Client: The site I want to cover on this glutaredoxin is awkward. Greasy leucines and cysteines lie among glutamates, so a binder has to bury oil and answer negative charge in the same small area. I have a nanobody as a starting point.
Target, glutaredoxin from Pseudoalteromonas: MVKVALYYTPGCHLCEEALSLALCCVRESDILHQDILESEALVEKFQTSIPVLKSITTGKLLYWPFTQQQIQELVQEDGFNKNS
Starting nanobody: QVQLQESGGGLVQAGGSLRLSCAASGSVSSLLMRGWYRQAPGKQRELLASILRYGTIVYADSVKDRFTISRDNAKNTVYLQINSLKPEDTAVYYCNSIEWKGGSTLEDYWGQGTQVTVSS

In silico complex, binder last:
Amino acid sequence: MVKVALYYTPGCHLCEEALSLALCCVRESDILHQDILESEALVEKFQTSIPVLKSITTGKLLYWPFTQQQIQELVQEDGFNKNS
Amino acid sequence: QVQLQESGGGLVQAGGSLRLSCAASGSVSSLLMRGWYRQAPGKQRELLASILRYGTIVYADSVKDRFTISRDNAKNTVYLQINSLKPEDTAVYYCNSIEWKGGSTLEDYWGQGTQVTVSS
Repeated sequence: MVKVALYYTPGCHLCEEALSLALCCVRESDILHQDILESEALVEKFQTSIPVLKSITTGKLLYWPFTQQQIQELVQEDGFNKNS
Repeated sequence: QVQLQESGGGLVQAGGSLRLSCAASGSVSSLLMRGWYRQAPGKQRELLASILRYGTIVYADSVKDRFTISRDNAKNTVYLQINSLKPEDTAVYYCNSIEWKGGSTLEDYWGQGTQVTVSS
């Protein structure tokens, strides 16, 4: 079940860092990857602030920079173990 | 693509140390992150440490005072120094790397694992 959305664009180095931090906190299948270029509304909202993480459950946003700890708080503790 | 090979495990007395190595070969320049996991019998695999492509290091709280991850980019090798070992650290230690191929496509690479056994 998806827990967070990552808003990104291809070629974004900070987005790579954000994805890597998220993968330390949740499984790959818990992350929705949303390329903001697929939507004019997303570009308007996020074009100057990517990467952004959004909780699917609460809608809360984290703007870069953010830490592993902030991501853990965003998704609620479920006894995280990274799986591939 | 990418092949990972762990080494450095073995039998050690409690309080001892080991240095684990993970050599990578193949298309290593595009790896997003490189990390270490362990799995004890009957337990889930747990993340211990990860070093991200741009240098950020992440540790599990349970090991952050005793374990140190480092890398040697010239040798495409990641190390895990494991100090003050306890019997509960007994597990198979795996290295892992992740490649982001775009969109939702991630590819995981795993080594075969190296056994660490800590006797009391």

Consultant: Every structure and every outcome we discuss is computed, not measured. In each round, swaps are made on the template, meaning the best-ranked design so far. In the starting model, binder W100 in CDR3 packs on target Y8, E16, L19 and H33, while binder R53 in CDR2 forms a salt bridge with target E16.

Client: Take L32V+L52I+G103Y, one swap in each CDR. Does the binder become less sticky toward the target?

Consultant: Yes, less sticky, by prediction, so the template stays. L32 packs on target E16 and L19, L52 on E17, S20 and L21, and the backbone of G103 hydrogen-bonds to H33. With the swaps, the model settles on no reliable arrangement. The contacts don't show which swap is responsible.

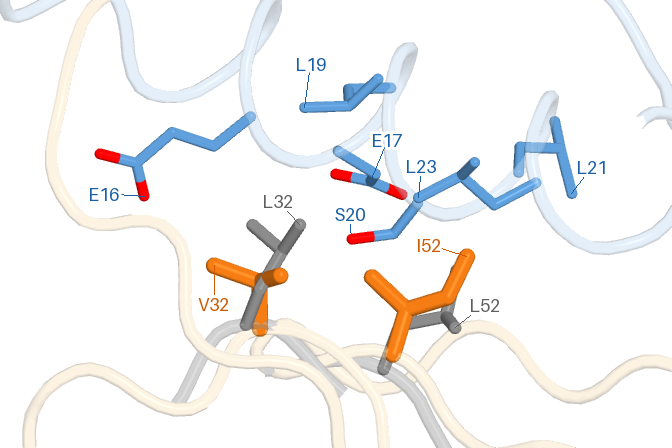
Binder swaps L32V and L52I near target E16, L19, S20 and L21, with old side chains gray, new ones orange and target residues blue. Dashes in these pictures mark polar contacts in a single prediction; the discussion ignores those that don't recur across predictions.

Client: Now three swaps in CDR2: L52R+T56L+V58D. Would that be an upgrade for binding?

Consultant: No, a predicted downgrade, and the template is unchanged. L52 packs on target E17, S20 and L21, T56 hydrogen-bonds to E17, and V58 packs on C24. None of these contacts can be relied on in the variant's model. One likely problem is V58D, which puts a charged side chain where a greasy one was packing.

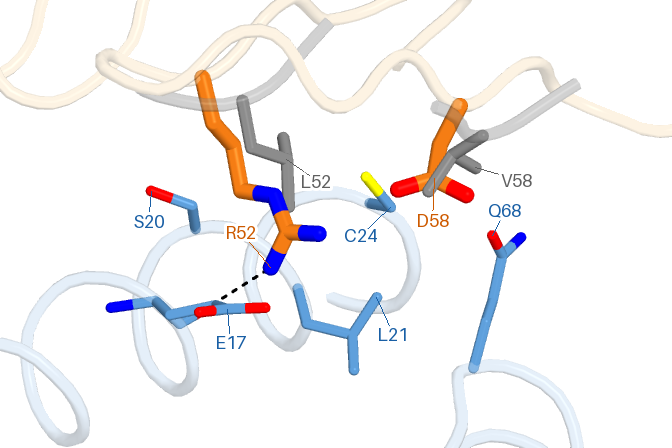
Binder swaps L52R and V58D near target E17, S20, L21 and C24.

Client: What about L32V+S50T, in CDR1 and CDR2? Is the result a stronger or weaker binder?

Consultant: Weaker, according to the model, so neither swap is kept. L32 packs on target E16 and L19, while S50 only grazes C24. The variant again yields no trustworthy placement. Both replacements are chemically mild, and the contacts don't explain the loss.

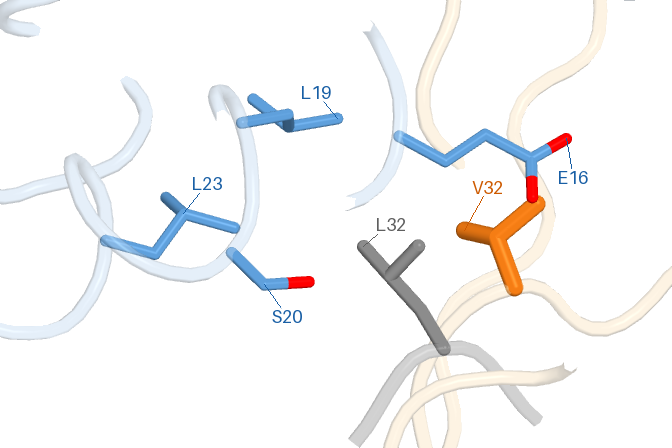
Binder swap L32V near target E16, L19, S20 and L23.

Client: Same two positions, different residues: L32A+S50H. Where does that land relative to the template?

Consultant: Far above it, by prediction, and both swaps carry forward. The binder shifts on the target. A32 has no steady contact, but H50 now hydrogen-bonds to target S20 and packs on it. Around them, M33 trades L23 for E16 and L19, L47 gains L23, and L52 gives up S20 and L21. Histidine is larger than serine and still polar, which probably helps it engage S20, though the two swaps were not separated.

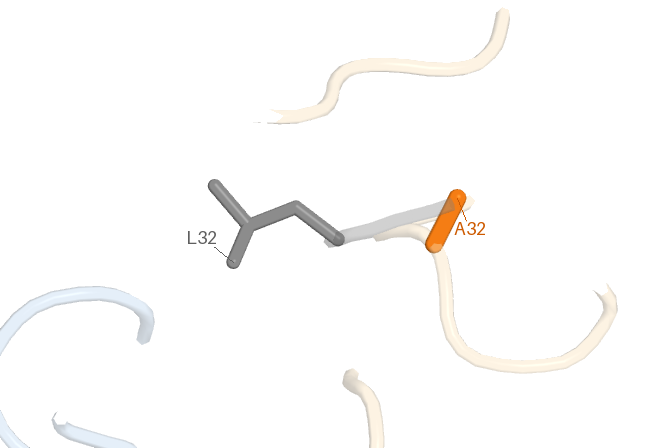
Binder swap L32A, with the old binder laid onto the new pose and no target residue close enough to be drawn.

Client: On that new template, consider S104G+D108S in CDR3. Does the binder become less sticky?

Consultant: No, stickier, by prediction, and both swaps are kept. The side chain of S104 hydrogen-bonds to the backbone of target H33, and its own backbone bonds to E38. G104 instead makes a backbone hydrogen bond to Y8, while the backbone of neighboring G103 moves from Y8 to E38. D108 has no steady contact, and S108 just grazes E28. Removing an acid near that glutamate may ease repulsion, but the pair's gain can't be divided.

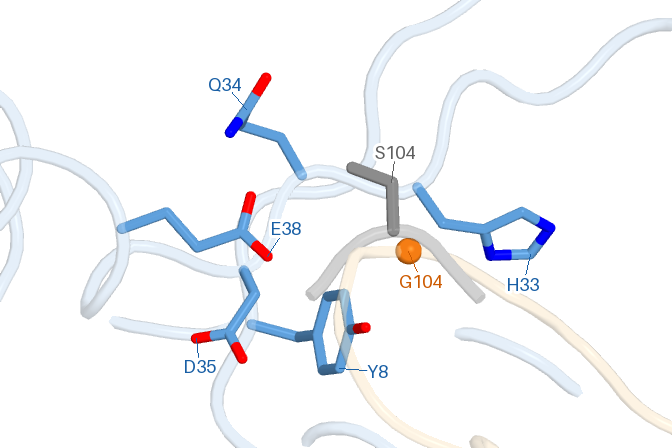
Binder swap S104G near target Y8, H33, Q34, D35 and E38.

Client: Next, M33I+W100S+S108A. Would that be an upgrade?

Consultant: No, a large downgrade in the predictions, and the template stands. W100 packs on target L6, Y8, C15, E16 and L19 and hydrogen-bonds to H33; S100 merely brushes Y8 and H33. I33 keeps E16 but loses L19 and S20, while A108 packs on E28. The pose shifts, and Y59 loses its backbone hydrogen bond to Q68. Serine has no aromatic surface to replace tryptophan's, which is probably a large part of the loss.

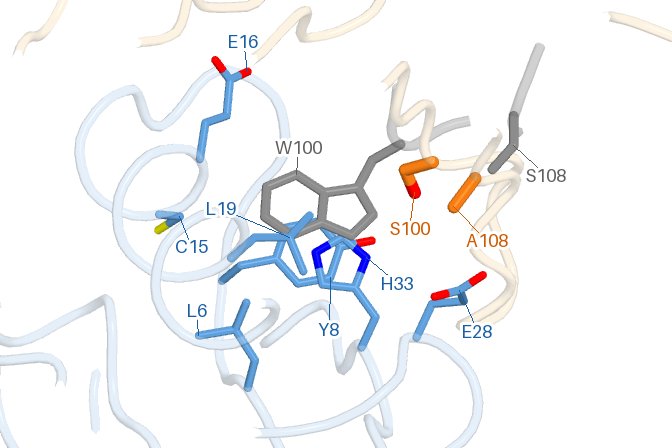
Binder swaps W100S and S108A near target L6, Y8, C15, E16, L19, E28 and H33.

Client: And A32K+M33Y+Y54L, across CDR1 and CDR2? Stronger or weaker?

Consultant: Much weaker, as modelled, so nothing carries over. A32 lightly touches target E16, M33 packs on E16, L19 and S20, and Y54 packs on H13. The variant's binding mode can't be pinned down. Lysine's positive charge should suit E16 on paper, so charge matching alone doesn't account for this result, and the contacts don't say what does.

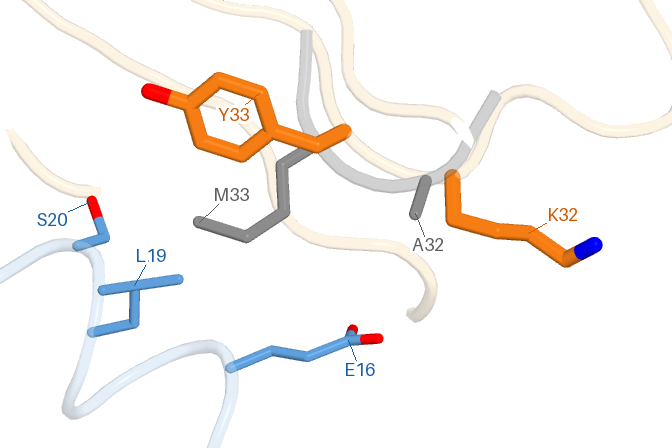
Binder swaps M33Y and A32K near target E16, L19 and S20, with the variant laid onto the earlier design's pose.

Client: Consider L31F+M33G+G103K, two in CDR1 and one in CDR3. Where does it land?

Consultant: Above the template, by prediction, and all three swaps are kept. Position 31 has no steady contact before or after. G33 gives up M33's packing on target E16, L19 and S20, yet A32 now packs on E16 and L106 on L19, while L52 loses E16. K103 retains the backbone hydrogen bond to E38. Lysine's positive charge may also suit that acidic neighbor, but no variant isolates its share.

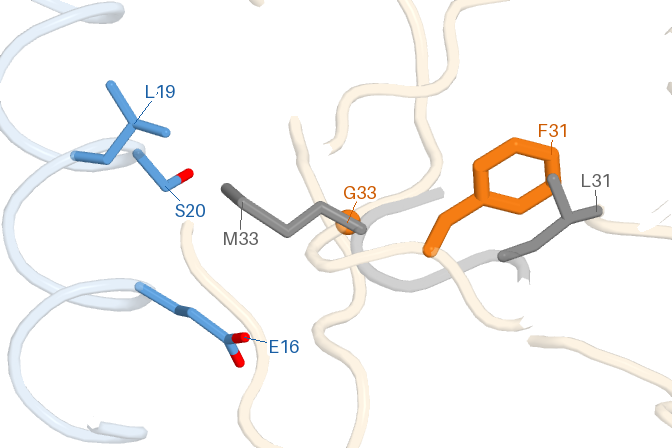
Binder swaps M33G and L31F near target E16, L19 and S20.

Client: From there, H50K+R53H+V58H, all in CDR2. Less sticky?

Consultant: Yes, much less sticky, by prediction, and the template remains. H50 hydrogen-bonds to target S20 and packs on it, R53 packs on E16 and forms a salt bridge with it, and V58 packs on S20 and L21. The model can't place the variant dependably. Histidine usually carries less positive charge than arginine, so R53H may weaken the answer to E16. The other two swaps could matter as much.

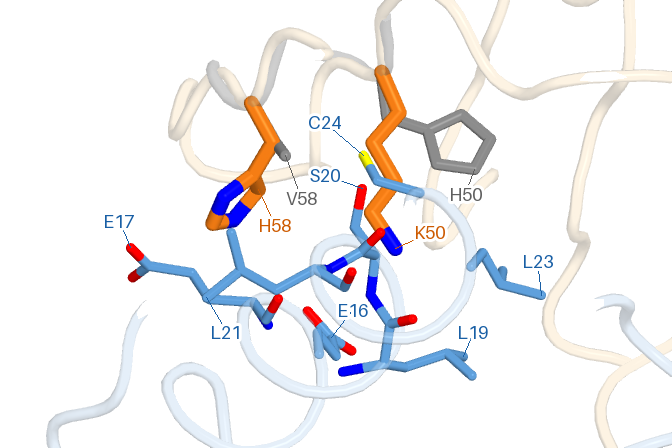
Binder swaps H50K and V58H near target E16, E17, L19, S20, L21, L23 and C24, with the variant laid onto the earlier design's pose.

Client: Y54F+G104V looks gentler, with one swap in CDR2 and one in CDR3. An upgrade?

Consultant: No, again a large predicted downgrade, and neither swap is adopted. Y54 packs on target H13, and G104 sits lightly against Y8, H33 and E38. No dependable pose emerges with the replacements. Y54F removes only a hydroxyl, whereas G104V adds bulk at a close approach, so crowding is a plausible cause, though unproven.

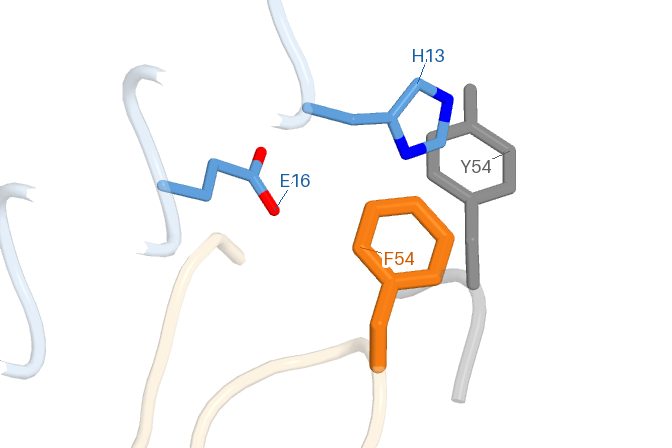
Binder swap Y54F near target H13 and E16.

Client: H50S+I98L returns position 50 to its starting residue and alters CDR3. Stronger or weaker?

Consultant: Far weaker, in the model's estimate, so H50 and I98 stay. H50 hydrogen-bonds to target S20 and packs on it, while I98 packs on L19. Neither contact can be confirmed in the variant. Serine is smaller than histidine and probably can't cover S20 as well. I98L is a subtler change of shape, and its share is unclear.

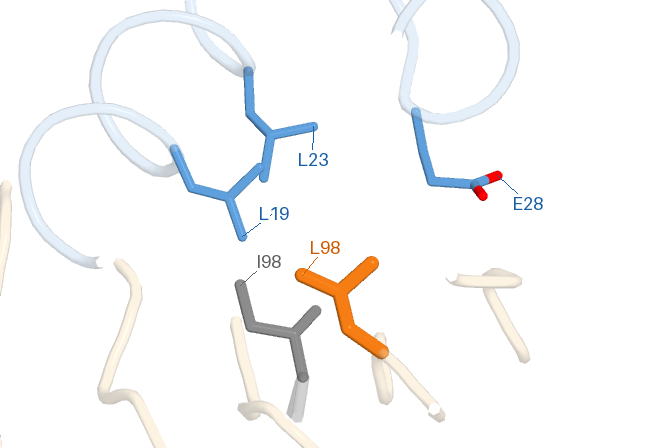
Binder swap I98L near target L19, L23 and E28.

Client: Then T56P+G104I, in CDR2 and CDR3. Where does it land?

Consultant: Far below the template, by prediction, and the template doesn't change. T56 packs on target E17, and G104 lightly meets Y8, H33 and E38. The variant gives no binding mode worth trusting. Isoleucine is bulky, as valine is, so crowding at 104 is again a reasonable suspicion, but T56P is present too.

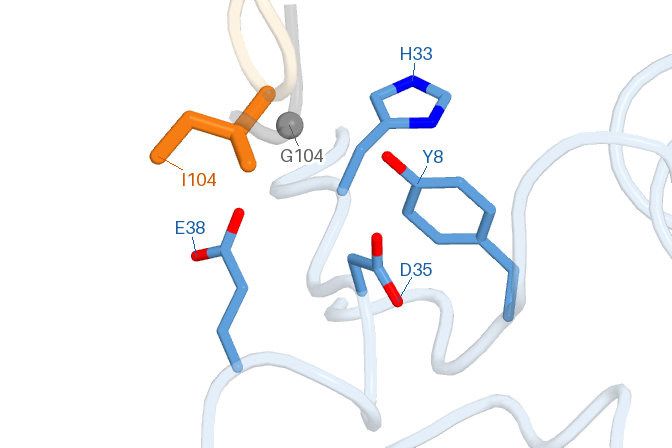
Binder swap G104I near target Y8, H33, D35 and E38.

Client: R53K+V58E keeps a positive charge at 53 and puts an acid at 58. Does stickiness drop?

Consultant: Yes, sharply, by prediction, and both swaps are dropped. R53 packs on target E16 and forms a salt bridge with it; V58 packs on S20 and L21. Neither interaction survives in a form the model supports. Since lysine preserves the charge, the likelier culprit is a charged glutamate replacing greasy valine. That remains an inference, because the swaps came together.

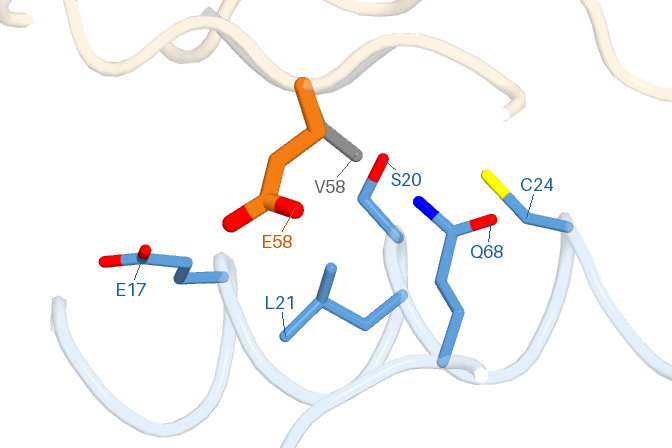
Binder swap V58E near target E17, S20, L21, C24 and Q68, with the variant laid onto the earlier design's pose.

Client: Would H50I+L52S, also in CDR2, be an upgrade?

Consultant: No, a steep downgrade, as predicted, leaving the template alone. H50 hydrogen-bonds to target S20 and packs on it, and L52 packs on E17. The variant's placement is too uncertain to read. Isoleucine's side chain can't hydrogen-bond, so the polar link to S20 would probably go, while L52S also removes greasy bulk.

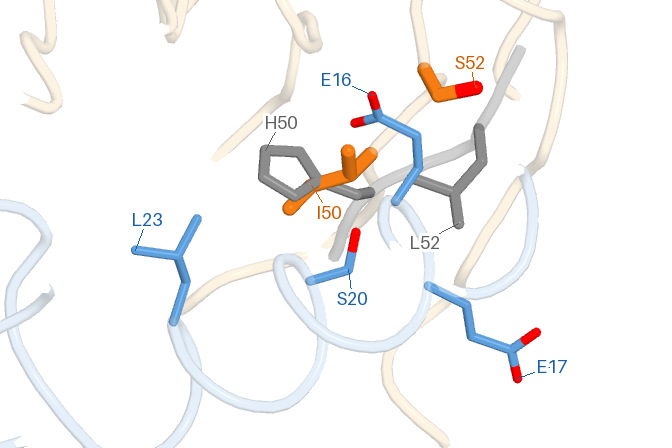
Binder swaps H50I and L52S near target E16, E17, S20 and L23.

Client: A32L+T56N restores the starting leucine in CDR1 and changes CDR2. Stronger or weaker?

Consultant: Much weaker, by prediction, so A32 and T56 remain. They pack on target E16 and E17 respectively, and the variant leaves no firm model of either contact. Leucine is larger than alanine and may no longer fit in this pose, though T56N could also contribute.

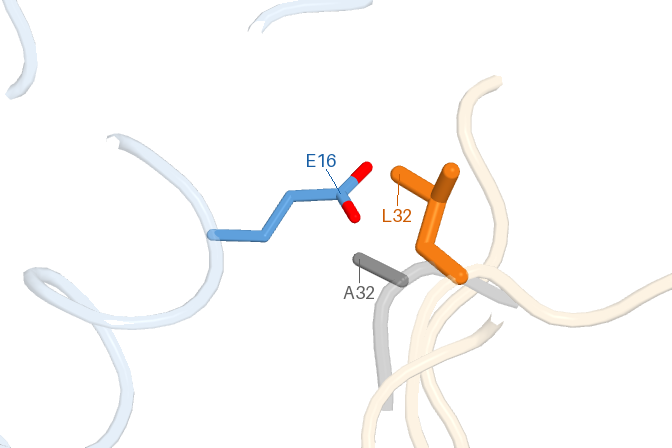
Binder swap A32L near target E16, with the variant laid onto the earlier design's pose.

Client: Where does R53S+I98L land, with its swaps in CDR2 and CDR3?

Consultant: Below the template, by prediction, though not drastically, and neither swap is kept. R53's packing and salt bridge with target E16 shrink to a light touch from S53. L98 grazes L23 where I98 packs on L19. W100 loses L6, C15 and L19 but gains a hydrogen bond to E16, and Y54 gains one to H13. Serine has no charge with which to answer E16, which probably outweighs those gains.

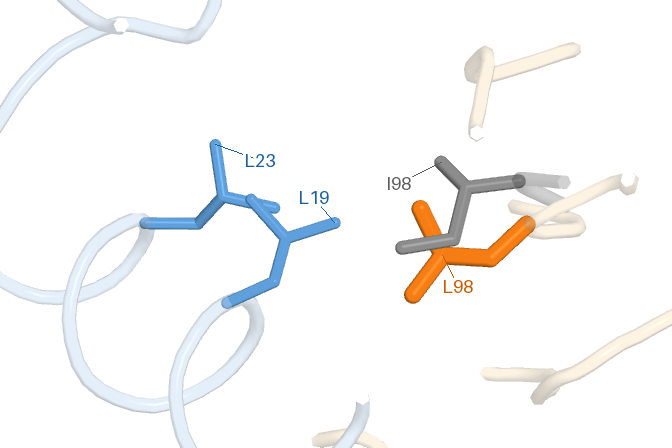
Binder swap I98L near target L19 and L23.

Client: And L52F+Y54I+Y59D, all in CDR2? Less sticky?

Consultant: Yes, far less sticky, in the predictions, so the template holds. F52 packs on target E16, E17 and S20, more than L52's E17 alone, and I54 still packs on H13. But D59 loses Y59's backbone hydrogen bond to Q68, and the pose shifts. L47 drops L23 and C24, and H50 loses its hydrogen bond to S20. Y37 and Q44 pick up new contacts. The added packing probably doesn't repay what the shift costs.

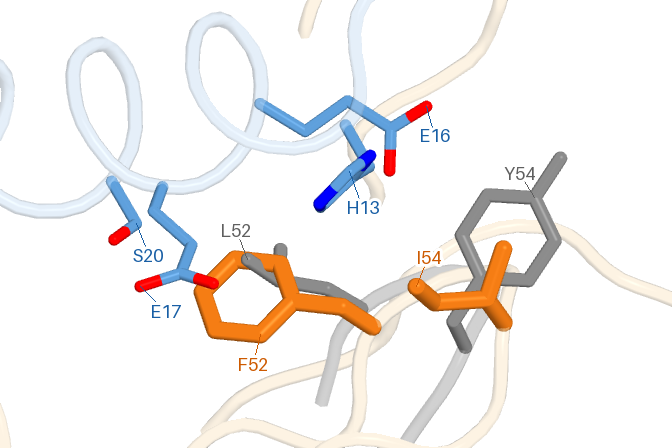
Binder swaps L52F and Y54I near target H13, E16, E17 and S20.

Client: So which design finishes on top?

Consultant: The one carrying L31F+L32A+M33G+S50H+G103K+S104G+D108S, predicted to be far better than the start.
Best design: QVQLQESGGGLVQAGGSLRLSCAASGSVSSFAGRGWYRQAPGKQRELLAHILRYGTIVYADSVKDRFTISRDNAKNTVYLQINSLKPEDTAVYYCNSIEWKGKGTLESYWGQGTQVTVSS

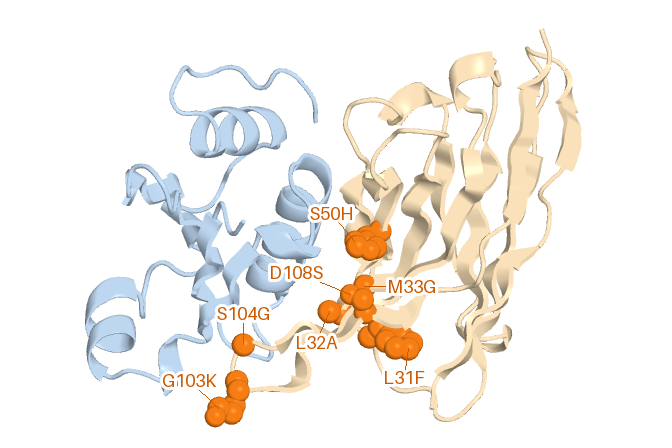
The whole final complex, with the target pale blue, the binder pale orange and the side chains that differ from the start shown as orange spheres.

Client: What does this target want from a binder?

Consultant: The predictions favor a broad aromatic at 100, where W100 covers target L6, Y8, C15, E16 and L19. They favor arginine at 53 to pair with E16; histidine, lysine and serine all lose there, always alongside other swaps. At 50, histidine meets S20 better than the serine, lysine or isoleucine tried. Position 58 wants a greasy side chain like valine against S20 and L21, not an acid or histidine.

Keep L52, Y54, T56 and I98, since every replacement tried there loses, though never alone. Keep 32 small: alanine is in the best design, while valine, leucine and lysine sit in losing ones. Position 33 can be glycine, so packing there seems dispensable. In CDR3, glycine suits 104, and valine or isoleucine should be avoided. Lysine is accepted at 103 beside E38, and serine at 108 avoids placing an acid near E28. Because swaps always came together, these are leanings to test one at a time.